# Mutations in a minibinder against EcfA2

The target is the energy-coupling factor transporter ATP-binding protein EcfA2 from Methanocorpusculaceae.

Target sequence: MRIVLDAARFAAGSFSLSADAVFSAGPHLISGRIGSGKSTLASALAGLSRPNSGKVVLDGCASPVLLMQFPEYQVTGATLSAEAASWGVLGTEPVFSLLDAKTGGRDPFSLSRGELKRLMLACVFAGDPDVLVLDEPYASLDPEAKGVLTGLIEDRRGITVVFSHETEFAPRNAVKWRIKDGGLVRE

Starting binder sequence: DERRREFREAMAEILERAERGTPKVRRELGVIAHVLLEEAGDPEGQREFRERFLEVLRRRRARQ

All structures and binding effects described here are computed, not measured.

## E39->N

In the starting design, E39 on the binder's second helix rests against target A12 and F15. Predicted binding is essentially unchanged by E39->N, and the starting design remains the working design. The shorter, neutral asparagine still touches A12 but no longer F15, which suggests that neither the charge nor the F15 contact contributes much.

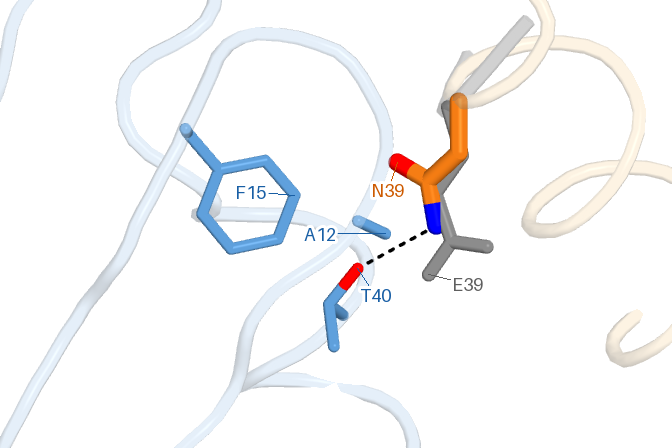
E39->N near target A12, F15 and T40, with the old side chain in gray, the new one in orange and target residues in blue. Only one of the repeated predictions is pictured each time, with dashes for its possible hydrogen bonds; some don't hold up in repeat predictions, and the text doesn't count them.

## R50->G + L57->F

Both positions lie on the binder's third helix, where R50 forms a salt bridge with target E72 and L57 contacts target V75 and F109. The pair gives a predicted loss and is dropped. The mutant cannot be placed reliably on the target. Glycine removes the salt bridge and may loosen the helix, while phenylalanine may be too bulky, but the two effects cannot be separated.

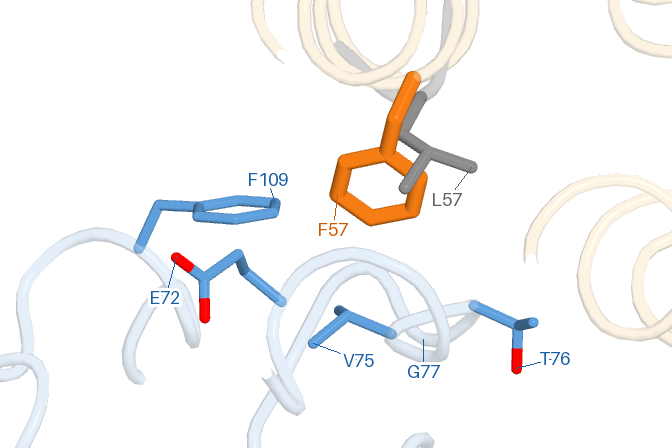
L57->F with target E72, V75, T76, G77 and F109.

## L57->Q

This mutant changes L57 alone, replacing its nonpolar contact with target V75 and F109 by a polar side chain. Predicted binding is stronger, and the mutant becomes the working design.

Q57 hydrogen-bonds to the backbone of target Y73, and binder Q64 gains a hydrogen bond to the backbone of target T76. Binder H34 loses its contact with target F70, and binder R61 its salt bridge with target D107. The likely reason for the gain is that this target loop exposes backbone groups that an amide can pair with and leucine cannot.

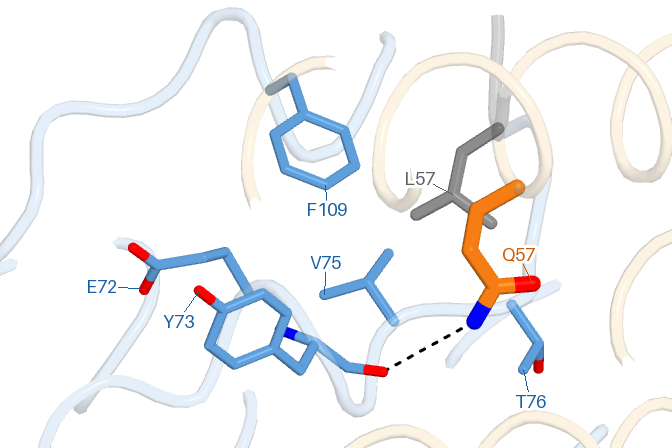
L57->Q with target E72, Y73, V75, T76 and F109.

## L54->F

In the working design, L54 on the third helix lies against target E72 and Y73. L54->F is predicted to be helpful and is carried forward.

Phenylalanine touches the same two residues, probably covering them more fully with its broad ring. Binder R50 trades its salt bridge with target E72 for a hydrogen bond to Y73, and binder Q64 reaches target G77. Binder R27 loses a hydrogen bond to target T76, and binder H34 moves off Y73.

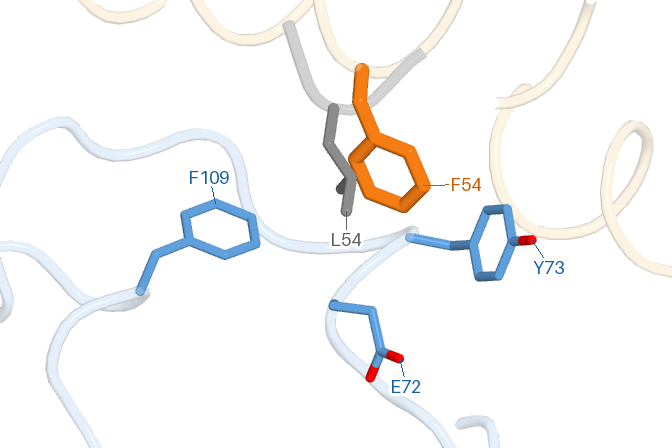
L54->F with target E72, Y73 and F109.

## E38->D + F53->H

Binder E38, on the second helix, hydrogen-bonds to target S39, while binder F53, on the third, sits against target Y73. Together the mutations cause a large predicted loss, and neither is kept. No dependable bound arrangement emerges. Aspartate may be too short to reach S39, and histidine offers Y73 a smaller, more polar ring; either or both could be responsible.

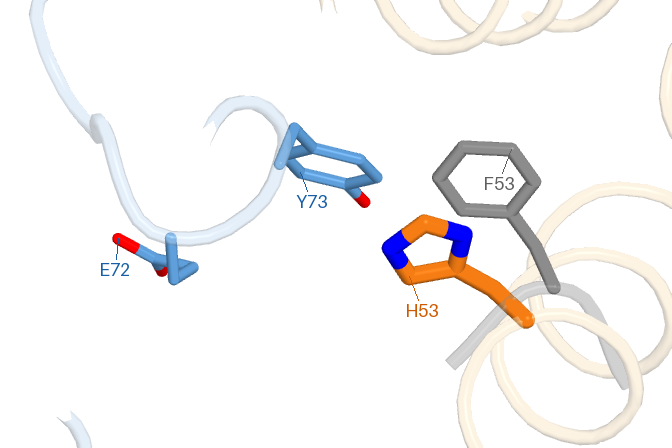
F53->H with target E72 and Y73, the mutant superimposed on the earlier design's pose.

## H34->T

At this stage H34, on the binder's second helix, touches only target M68. With threonine in its place, predicted binding is weaker, so histidine stays. T34 retains the M68 contact, and the contacts alone do not explain the result. A short, beta-branched side chain may fill the space less well than a ring, and it is also less suited to a helix.

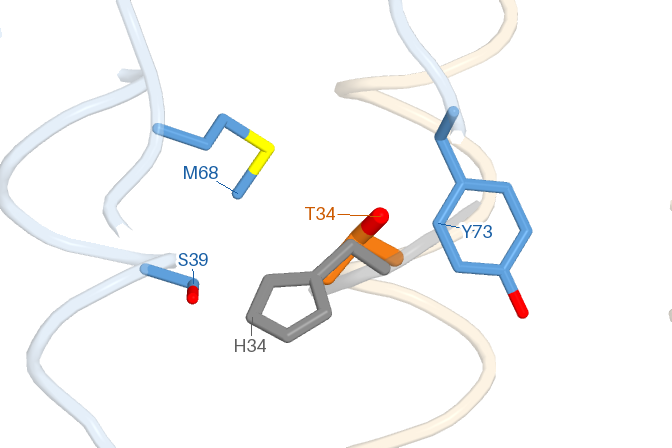
H34->T with target S39, M68 and Y73.

## P23->A + L37->I

On the binder's second helix, P23 contacts target T76 and L37 contacts target Y73. The result is a predicted gain, and both mutations enter the working design.

A23 and I37 keep their predecessors' partners, and binder H34 regains contact with Y73. A small adjustment in how the helix sits on the target could account for the gain, but neither mutation can be credited individually.

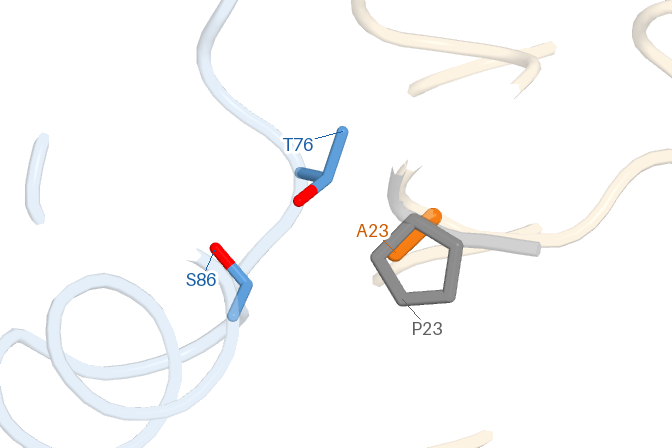
P23->A with target T76 and S86.

## R27->A + V35->M

Binder R27, on the second helix, lies along target Q74 and W87 and hydrogen-bonds to S86, including its backbone. Binder V35, two turns further on, touches target S39. This combination is predicted to be very harmful and is discarded.

The mutant's position on the target is uncertain. Alanine can supply neither the reach nor the hydrogen bonds of arginine, which is a plausible cause, although the longer methionine may also fit poorly beside S39.

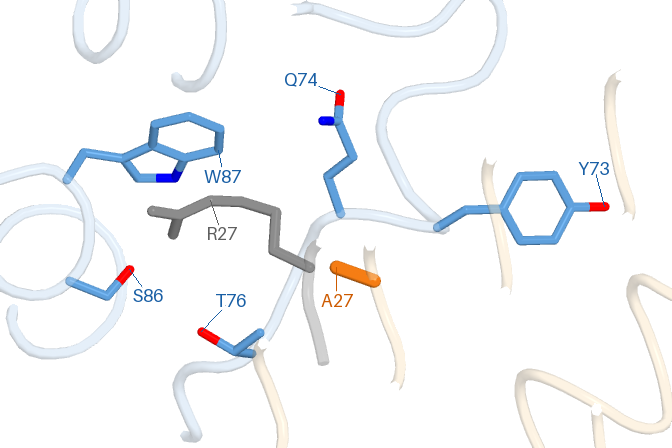
R27->A with target Y73, Q74, T76, S86 and W87.

## H34->F

Binder H34 now contacts target M68, F70 and Y73. Substituting phenylalanine makes predicted binding stronger, and the working design takes up the mutation.

F34 keeps all three contacts and adds target S39. The methionine and two aromatic residues form a largely hydrophobic patch, which probably suits a nonpolar ring better than polar histidine. The loss with threonine is also consistent with a preference for a ring here.

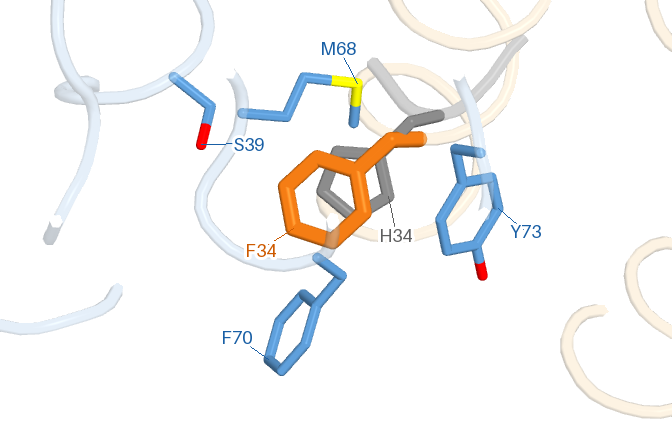
H34->F with target S39, M68, F70 and Y73.

## V35->I + F49->L

Binder V35 touches target S39, whereas F49, on the third helix, by now has no persistent contact with the target. The pair is predicted to be helpful, and both mutations are retained.

I35 remains against S39, and L49 makes no lasting contact. Binder R60 gains a hydrogen bond to the backbone of target T76, and binder R61 gains contact with target A78. Binder V31 leaves target Q74, and binder E39 leaves A12 and T40. Isoleucine may fill its site better, or leucine may alter how the binder's helices fit together; their contributions are unresolved.

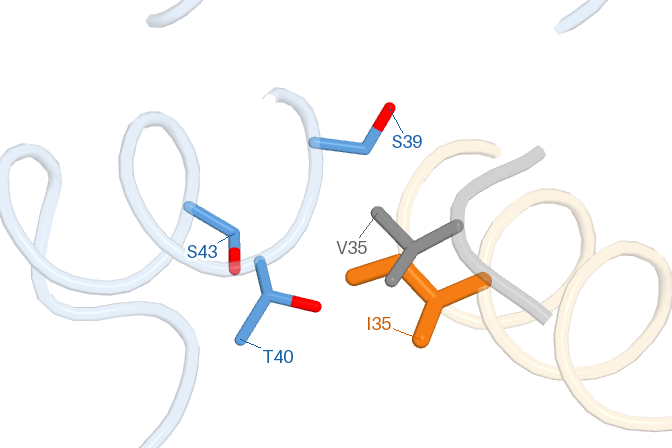
V35->I with target S39, T40 and S43.

## E28->Y + F54->L

Binder E28, on the second helix, rests on target L48, and binder F54 now contacts target E72, Y73 and F109. Predicted binding is much weaker for this mutant, leaving the working design unchanged.

No reliable complex is obtained. Restoring leucine reverses an earlier gain and probably contributes. However, earlier designs do bind in the models with L54, so a bulky tyrosine beside L48 may add to the loss.

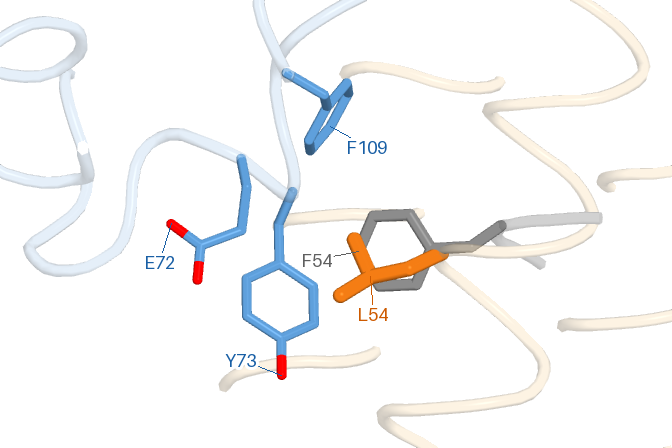
F54->L with target E72, Y73 and F109.

## A23->L

Binder A23 only grazes target T76 and S86. A large predicted loss follows from A23->L, and alanine is kept.

Leucine makes similarly marginal contact. Further away, binder R60 loses its hydrogen bond to the T76 backbone, binder Q64 gains one, and binder R61 loses target A78. These changes do not clearly explain so large an effect. Since proline and alanine are both accommodated, the position may need a compact side chain.

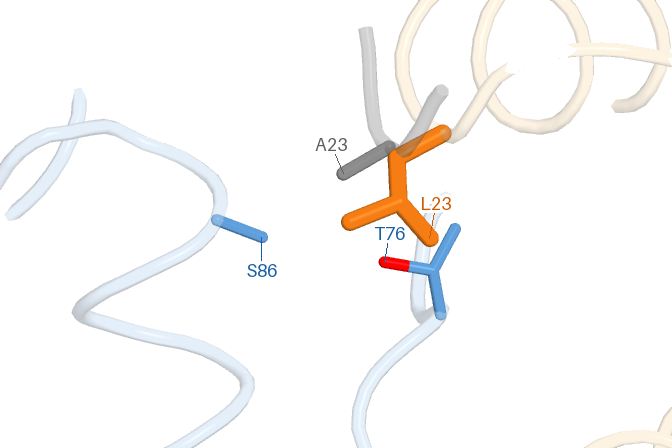
A23->L with target T76 and S86.

## R27->K

Binder R27 contacts target Q74 and W87 and hydrogen-bonds to S86. R27->K is predicted to be harmless but offers no clear gain, so arginine remains.

Lysine preserves these interactions and adds hydrogen bonds to target T76 and the Q74 backbone, plus a salt bridge with E83. Binder A23, R26 and E39 also gain contacts, while F34 loses target S39, F54 loses target F109 and R60 loses its backbone hydrogen bond. The changes may offset one another, and either long, positively charged side chain appears to suit the site.

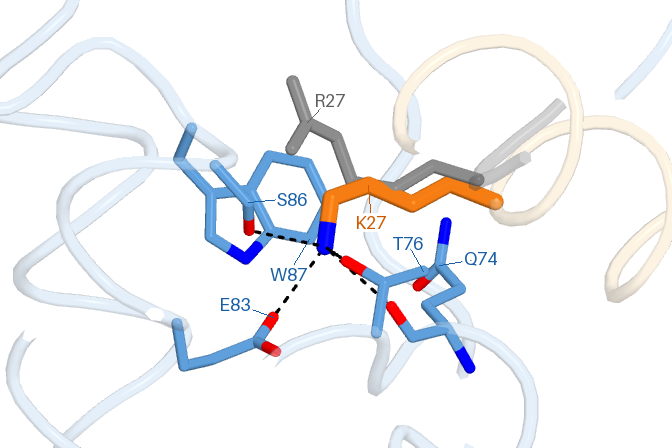
R27->K with target Q74, T76, E83, S86 and W87.

## R61->T

R61, near the end of the binder's third helix, extends across target T76, G77, A78 and F109. Threonine here is predicted to be severely harmful and is not adopted.

T61 reaches only A78. Binder Q64 also comes to touch A78, but binder R60 loses its hydrogen bond to the T76 backbone. Arginine's length probably matters, because it covers a stretch of loop that threonine cannot span.

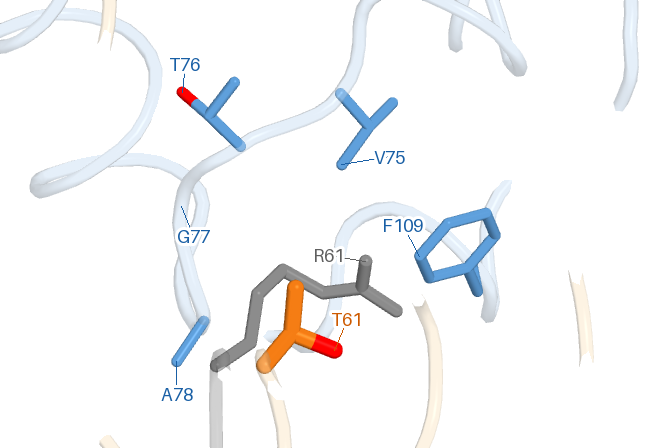
R61->T with target V75, T76, G77, A78 and F109.

## F34->L

Binder F34 contacts target S39, M68, F70 and Y73. Changing it to leucine gives a predicted loss, so phenylalanine is retained.

L34 keeps M68 and Y73 but misses S39 and F70. Binder R50 loses its hydrogen bond to Y73, while binder Q64 gains one to the T76 backbone. Taken with the histidine and threonine results, this suggests that hydrophobicity alone is insufficient and that the site favors a large, nonpolar ring.

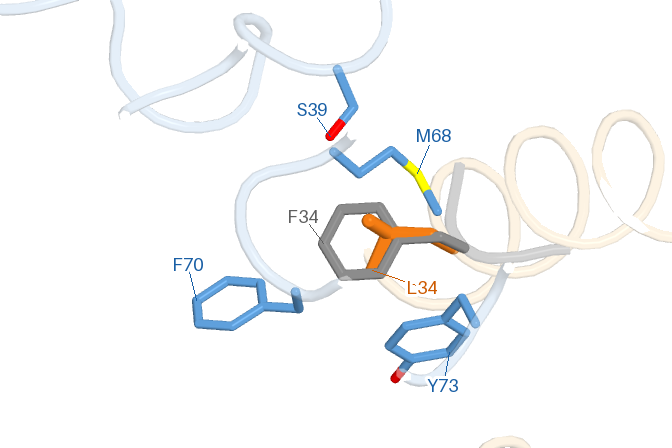
F34->L with target S39, M68, F70 and Y73.

## Final design and target preferences

The best design carries P23->A + H34->F + V35->I + L37->I + F49->L + L54->F + L57->Q. Its predicted binding is much stronger than that of the starting design, and its interface is modelled with confidence.

Final binder sequence: DERRREFREAMAEILERAERGTAKVRRELGVIAFILIEEAGDPEGQRELRERFFEVQRRRRARQ

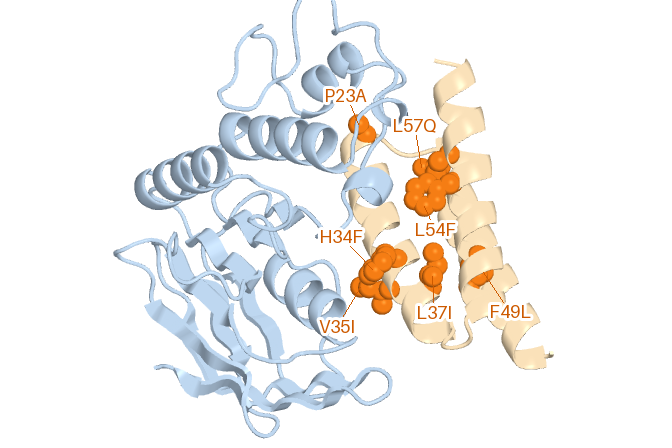
The final complex, with the target in pale blue, the binder in pale orange and side chains that differ from the start as orange spheres.

The predictions favor a hydrophobic and aromatic center on the binder's second and third helices. Phenylalanine at 34 covers target M68, F70 and Y73, and phenylalanine at 54 meets E72, Y73 and F109. Binder I37 and F53 also flank Y73, V31 sits against target L48, L66 and M68, and I35 touches S39, although none of these four is tested alone.

Around this center, the predictions favor long, polar side chains. These include arginine or lysine at 27 for target Q74, S86 and W87, and arginine at 61 across T76 to A78 and F109. Glutamine is preferred to leucine at 57, although its hydrogen bond to Y73 is not among the final contacts. Binder R50 hydrogen-bonds to Y73, and R60 and Q64 to the backbone of T76 and A78, respectively.

The predictions argue against a bulky residue at 23, a short one at 61, and threonine or leucine at 34. Glycine at 50, phenylalanine at 57, aspartate at 38, histidine at 53, alanine at 27, methionine at 35 and tyrosine at 28 also warrant caution, but each appears only in a double mutant with weaker predicted binding.